# Fitting a nanobody to TsaB

The target is bacterial TsaB, a subunit of the complex that adds a threonylcarbamoyl group to tRNA. The site comprises one face of a helix, a neighbouring strand and the loop between them.

Target sequence: MILTIRTDKPESEIGLFDSHTKVAYQSWYAHRQLAETIHHRISIILEDNNKTLGDISGIVVYKGPGSFTGLRIGMSVANALAYSMDVPIVAQSGADWTGKGIDALQNGQNENSITPEYGSAANITKPRK

Starting nanobody: EVQLQASGGGLVQAGGSLRLSCAASRSLSSKYVRGWYRQAPGKQRELVASILRSGKPYYPDSVKGRFAISRDNAENTVYLQMNSLKPEDTAVYYCNTFRSNEPEFWGQGTQVTVSS

Here is the predicted structure of the unmutated complex.
């Protein structure tokens, strides 16, 4: 199972994927309680689908754009899970971020730890045309 | 349609106790009642207790050791026992339900007022 995490807005999202098939999805208004609620939300989505943390084989994280504080918390949680479970982690952006992340994991990519590259404020560098 | 009925609120002195009930409609198993939230005037709704389908609870630090969530499947009801209440606990308390791939549904709230 691939765990997906997106925390760019006050409403946070998690998903479980079997390859490219979305098996489960949750969103919730996390504001101020993201660090406190995200672990419990992950426990719920796993339990509801008869899975455990041991069933996770990789993590996809949304890297932005969005709230700097929310993105940092989501990345910290995802990094801690990837480390403790010894699974690969990748970060993606854009509308197809889950699909791109799953493709990256299937290709053996692993960023090992996701770090935000923002300065004192969150900025998005646009790609060249 | 899912219906949730939260009850048991009221006025209580600081240090007192209240027990809230969240009764689920017959079309909803209480296993999908996920937790209790509260909202004070001018503040955002916040989690105060949650419970897994297995019955395993979770509490944020602000209420840990004072609040206890439990489920009674025979009564199709989830409870919140609130002890050592403080004026800061004054809020409207809500219970919620959700399943994977479905939006959250909120019961009507019950007012808890803790006087000093």
């Amino acid at each position: 199972m691939i765990l997906t995490i997106r925390t760019d807005k006050p409403e946070s999202e998690i998903g479980l994927f079997d390859s490219h098939t979305k098996v489960a999805y949750q969103s919730w208004y996390a504001h101020r309680q993201l660090a406190e609620t995200i672990h419990h939300r992950i426990s719920i989505i796993l339990e509801d689908n008869n899975k455990t943390l041991g069933d996770i084989s990789g993590i996809v994280v949304y890297k932005g754009p969005g709230s700097f504080t929310g993105l940092r918390i989501g990345m910290s949680v995802a990094n801690a899970l990837a480390y403790s479970m010894d699974v690969p982690i990748v970060a993606q952006s854009g509308a197809d971020w889950t699909g791109k992340g799953i493709d990256a994991l299937q290709n053996g990519q692993n960023e090992n730890s996701i770090t935000p590259e923002y300065g004192s404020a969150a900025n998005i560098t646009k790609p060249r045309k | 349609e899912v219906q949730l009925q939260a009850s048991g609120g009221g006025l209580v002195q600081a240090g007192g106790s209240l027990r809230l009930s969240c009764a689920a409609s017959r079309s909803l198993s209480s296993k999908y009642v996920r937790g209790w939230y509260r909202q004070a005037p001018g503040k955002q709704r916040e989690l105060v207790a949650s419970i897994l389908r297995s019955g395993k609870p979770y509490y944020p630090d602000s209420v840990k050791g004072r609040f206890a969530i439990s489920r009674d499947n025979a009564e199709n009801t989830v409870y919140l026992q609130m002890n050592s209440l403080k004026p800061e606990d004054t809020a409207v308390y809500y219970c919620n339900t959700f399943r994977s791939n479905e939006p959250e549904f909120w019961g009507q709230g019950t007012q808890v007022t803790v006087s000093s």

All structures and binding effects described here are computed, not measured. Numbering runs sequentially along each chain, without an antibody scheme, and residues belong to the nanobody unless assigned to the target. Each step mutates the working design, the best one so far.

## CDR2 and CDR3 around the helix

Ser50 hydrogen-bonds to target His40, Leu52 lies along the helix, Phe98 rests on target Gln26, Arg41 and Ile44, and Ser100 grazes the site. What does Ser50Lys + Leu52Arg + Phe98Trp + Ser100Thr do?

It is predicted to weaken binding greatly and is dropped. No reliable bound arrangement emerges. All four side chains grow, so crowding is plausible, but none can be singled out.

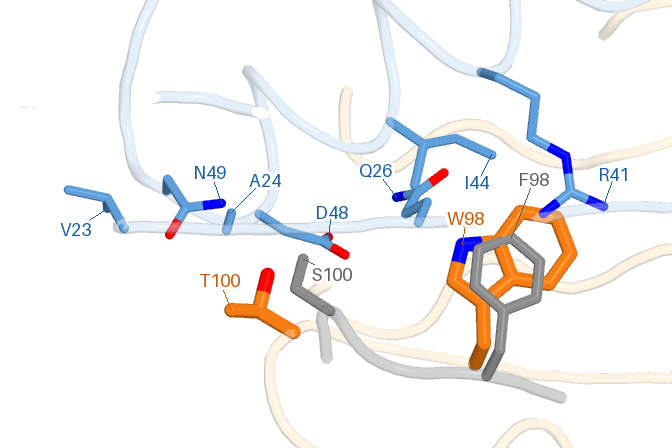
Phe98Trp + Ser100Thr overlaid on the earlier pose near target Gln26, Arg41 and Ile44, with old side chains gray, new ones orange and target residues blue. The close-ups each come from a single predicted structure, whose polar contacts are dashed; the discussion ignores those that don't recur across predictions.

Asn101 hydrogen-bonds to the backbone of target Tyr25, and Glu104 forms a salt bridge with target Arg41. How does Ser50Tyr + Phe98Leu + Asn101Gln + Glu104Val fare?

This is a far poorer predicted binder, with no dependable placement, and is set aside. Valine cannot keep the salt bridge, and tyrosine may be too large beside target His40.

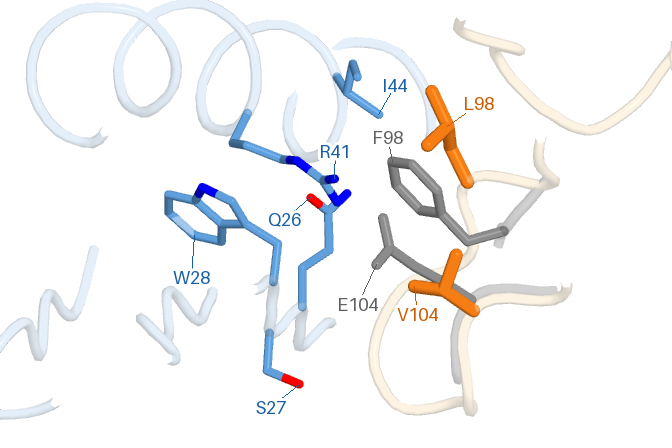
Phe98Leu + Glu104Val overlaid on the earlier pose near target Gln26, Arg41 and Ile44.

Lys31 has no steady partner, while Tyr58 touches target His40 and hydrogen-bonds to the backbone of target Glu36. What follows from Lys31Leu + Tyr58Phe + Phe98Val?

The modelled interaction gets stronger, and this becomes the working design. Val98 still touches target Gln26 and Ile44 but leaves target Arg41, while Leu31 and Phe58 make no steady contact. Gln44 and Leu47 also lose packing, so the contacts do not explain the gain.

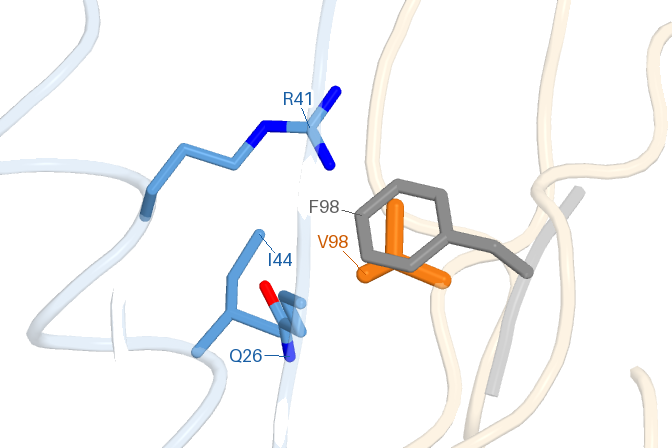
Phe98Val beside target Gln26, Arg41 and Ile44.

## The acidic end of the helix

Arg53 lies against target Glu47 and hydrogen-bonds to it and to target Asn50. What happens with Arg53Pro alone?

The mutation is predicted to be severely damaging and is not kept. Pro53 still touches target Glu47, and Phe58 reaches target Glu36, but the hydrogen bonds at position 53 vanish. Proline has no hydrogen-bond donor, which probably matters in this background.

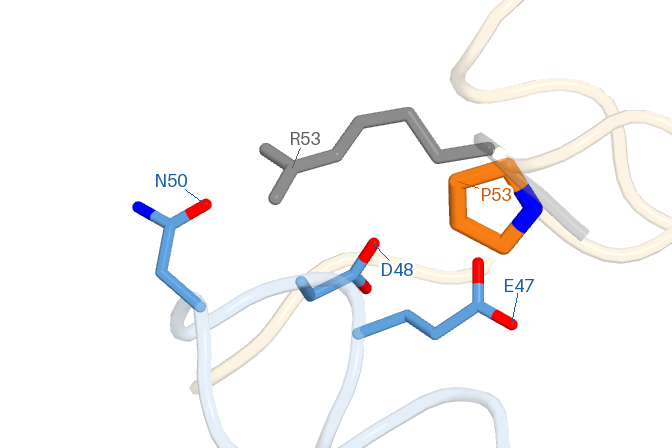
Arg53Pro beside target Glu47, Asp48 and Asn50.

Val33 and Pro57 lack steady contacts, and Ser100 now hydrogen-bonds to target Asn49. What about Val33Thr + Arg53Pro + Pro57Thr + Ser100Thr?

The set is predicted to be advantageous, and all four mutations carry forward. Thr33 meets target Ile44. Thr100 nestles against target Ala24, Ile45 and Asp48, hydrogen-bonding to target Gln26 and Asp48. Thr57 has no steady partner, Pro53 only skims target Glu47, and Arg34 loses its salt bridge to target Asp48. The new threonine contacts may outweigh these losses: a mutation that is costly alone can belong to a favorable combination.

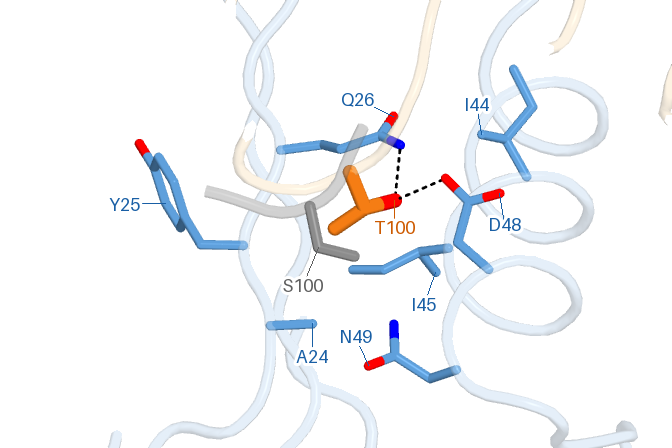
Ser100Thr among target Ala24, Gln26, Ile45 and Asp48.

## CDR3 between strand and helix

With Thr33 and Thr100 seated this way, Asn101 only brushes the target strand and Pro103 has no steady contact. How does Thr33Ala + Thr100Ser + Asn101Ser + Pro103Asn compare?

It is predicted to bind much worse and is discarded. Ala33 still reaches target Ile44, and Ser101 gains hydrogen bonds to target Tyr25. Ser100, however, loses target Ala24 and Gln26, suggesting that threonine's methyl group helps fill this space and orient the hydroxyl.

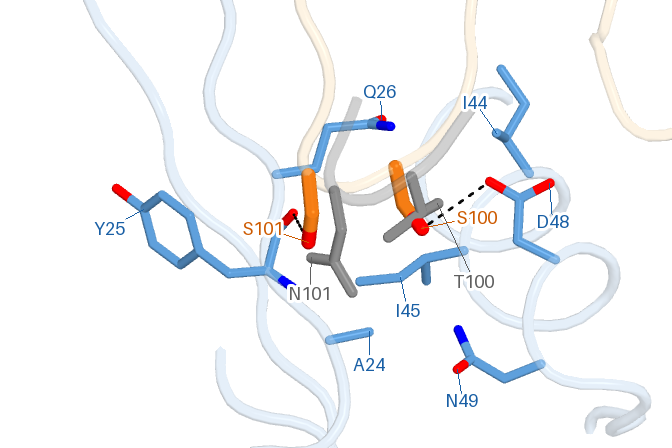
Thr100Ser + Asn101Ser near target Ala24, Tyr25, Gln26 and Asp48.

Glu104 still pairs with target Arg41. What is the effect of Glu104Arg?

The modelled interaction gets much weaker, so glutamate stays. The variant cannot be placed reliably, probably because two positive charges now face each other where a salt bridge stood.

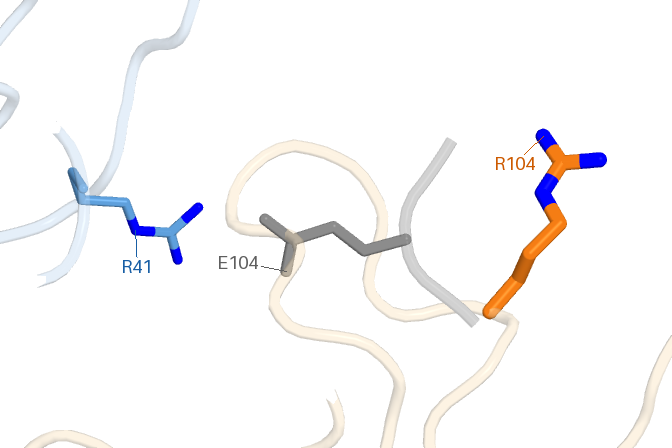
Glu104Arg overlaid on the earlier pose beside target Arg41.

Asn101 makes glancing contact with target Val23, Ala24 and Tyr25. What does Asn101Gly bring?

It is predicted to strengthen binding and joins the working design. Gly101 merely grazes target Tyr25, so contacts offer no explanation. Glycine's backbone freedom may ease the loop next to Thr100.

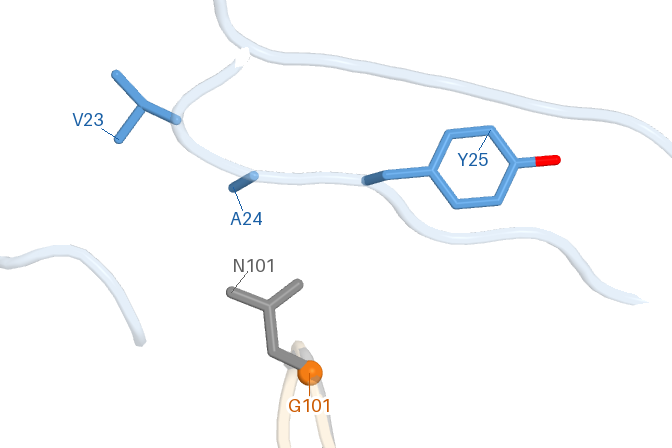
Asn101Gly beside target Val23, Ala24 and Tyr25.

## The exposed face of the helix

Thr33 and Val98 both lean on target Ile44, while Thr100 links strand and helix. What if Thr33Val + Val98Phe + Thr100Ser restores their starting residues?

Predicted binding is far weaker, with no trustworthy complex, and the working design stands. Losing Thr33's hydroxyl, adding bulk at position 98 or removing Thr100's methyl could each contribute in this background.

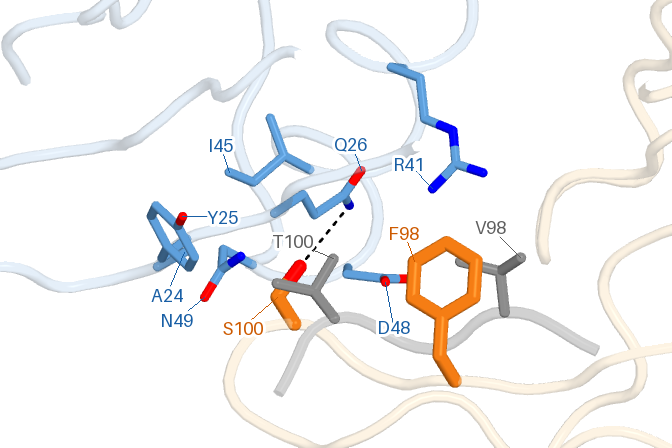
Val98Phe + Thr100Ser near target Gln26, Arg41, Ile45 and Asp48.

Alongside Thr33 on the helix, Ser50 and Ser54 hydrogen-bond to target His40 and Glu47 respectively, and Arg99 forms a salt bridge with target Asp48. How does Thr33Ile + Ser50Pro + Ser54Ala + Arg99Lys perform?

The combination is predicted to be highly damaging and is dropped. Its placement is uncertain. Lysine preserves the charge, but three hydroxyls disappear, and the loss of the serine hydrogen bonds is a plausible cause.

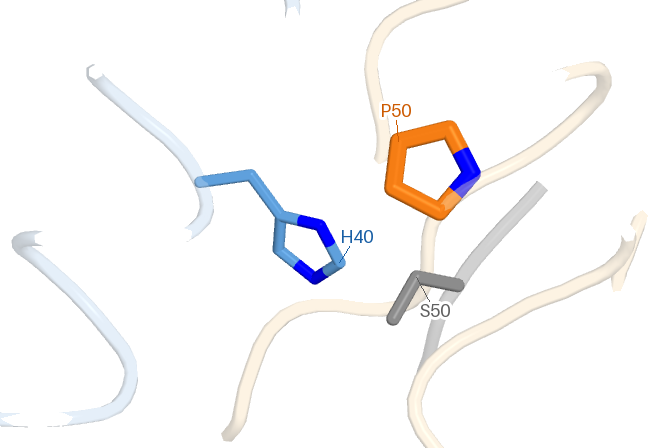
Ser50Pro beside target His40.

Leu52 covers target Ser43, Ile44 and Glu47, Ser54 and Arg99 hold the helix's acidic end, and Gly101 skims the strand. What comes of Leu52Trp + Ser54Asp + Arg99Thr + Gly101Asn?

A much poorer predicted binder results, without a settled orientation, and it is not kept. Adding a negative charge and removing a positive one probably suits target Glu47 and Asp48 badly, and tryptophan may crowd the helix.

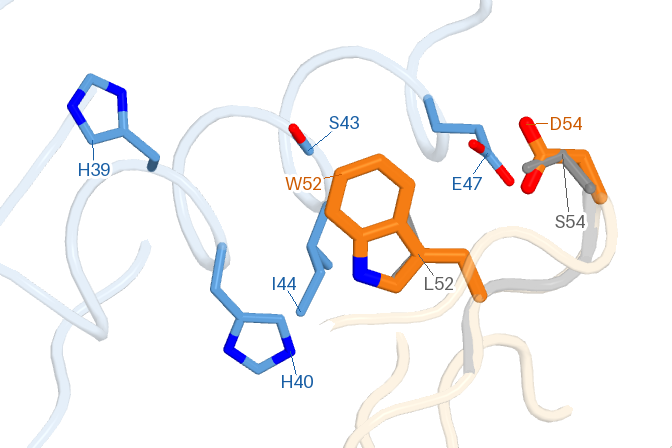
Leu52Trp + Ser54Asp overlaid on the earlier pose near target Ser43, Ile44 and Glu47.

Leu52 rests on the helix, Pro53 hardly reaches it, Thr100 bonds to target Gln26 and Asp48, and Glu104 pairs with target Arg41. Where does Leu52Asn + Pro53Lys + Thr100Asn + Glu104Tyr lead?

It is predicted to weaken binding sharply and is set aside. No credible complex is available to inspect, but giving up both hydrophobic packing and a salt bridge is likely costly.

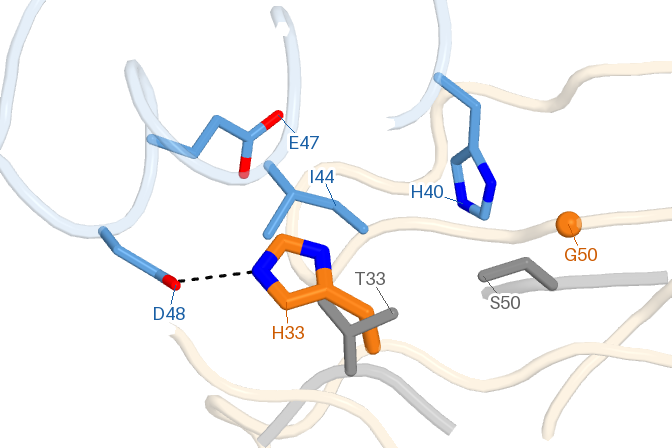
Thr100Asn overlaid on the earlier pose near target Gln26, Ile45 and Asp48.

Thr33, Ser50 and Arg99 engage target Ile44, His40 and Asp48 respectively, on successive helical turns. What does Thr33His + Ser50Gly + Arg99Ile do?

The modelled interaction becomes far weaker, leaving the working design unchanged. The bound geometry is unresolved, though the missing serine hydroxyl and arginine charge may both contribute.

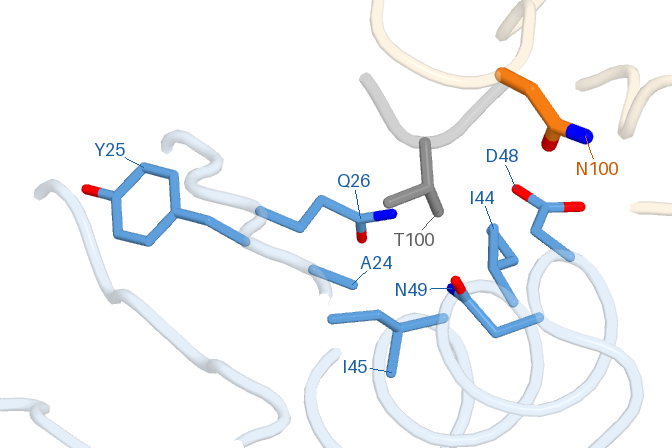
Thr33His + Ser50Gly near target His40, Ile44 and Asp48.

Thr33's only steady partner is target Ile44. How does Thr33Phe fare alone?

The variant is predicted to bind far worse, so threonine remains. No convincing fit is found, suggesting too little room for a ring. Size is not the whole story of the earlier sets, since the one containing Ala33 also fared poorly, though its other mutations cloud the comparison.

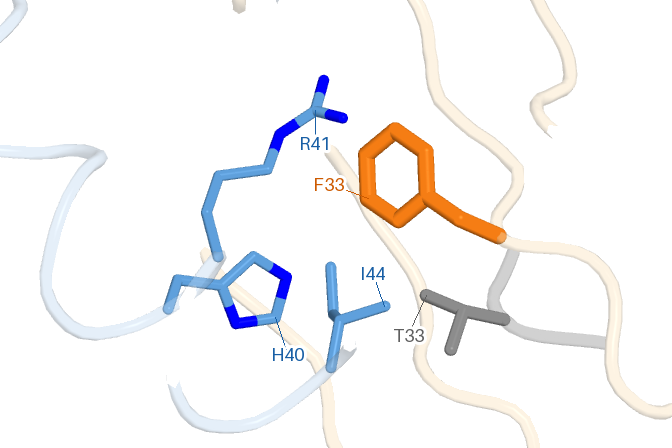
Thr33Phe beside target His40, Arg41 and Ile44.

## CDR1 and the flank of the helix

Leu28 has no steady contact, Leu31 brushes target Asp48, Phe58 now lies on target His39, His40 and Ser43, and Val98 touches target Ile44. What about Leu28Ile + Leu31Ile + Phe58Tyr + Val98Ala?

This is a poorer predicted binder and is not adopted. Tyr58 adds hydrogen bonds to target His39 and Ser43, but Ala98 loses target Ile44, and Asp61 approaches the like-charged target Glu36. Lost packing and repulsion may outweigh the added bonds.

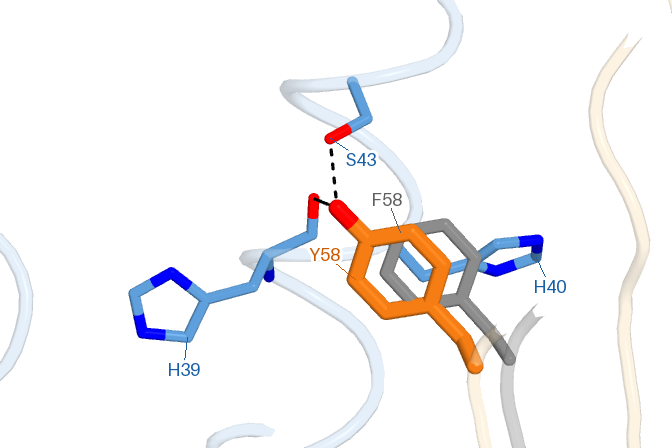
Phe58Tyr beside target His39, His40 and Ser43.

## The whole interface

The best design carries Lys31Leu + Val33Thr + Arg53Pro + Pro57Thr + Tyr58Phe + Phe98Val + Ser100Thr + Asn101Gly and is predicted to bind far better than the start.

Final sequence: EVQLQASGGGLVQAGGSLRLSCAASRSLSSLYTRGWYRQAPGKQRELVASILPSGKTFYPDSVKGRFAISRDNAENTVYLQMNSLKPEDTAVYYCNTVRTGEPEFWGQGTQVTVSS

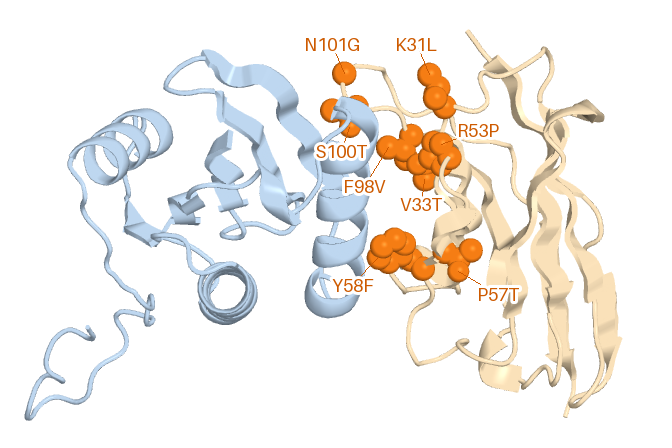
The final complex, with the target pale blue, the nanobody pale orange and side chains that differ from the start as orange spheres.

The predictions favor modestly sized side chains around target Ile44, supplied by Thr33, Leu52 and Val98, with Phe58 on the helix flank. They favor small hydroxyl-bearing residues at the polar spots: Ser50 at target His40, Ser54 at target Glu47, and Thr100 between target Gln26 and Asp48, followed by a flexible Gly101. Charges are complementary, with Glu104 facing target Arg41 and Arg99 facing target Asp48. Framework residues Tyr37, Gln44 and Leu47 add contacts that no step tests.

The clearest things to avoid, from single mutations, are a positive charge at position 104 and a bulky ring at 33. Proline at 53 is also predicted to be costly when introduced alone. The combined mutations argue more tentatively against enlarging positions 50, 52 or 98, trimming Val98 or Thr100, and placing an acid beside target Glu47.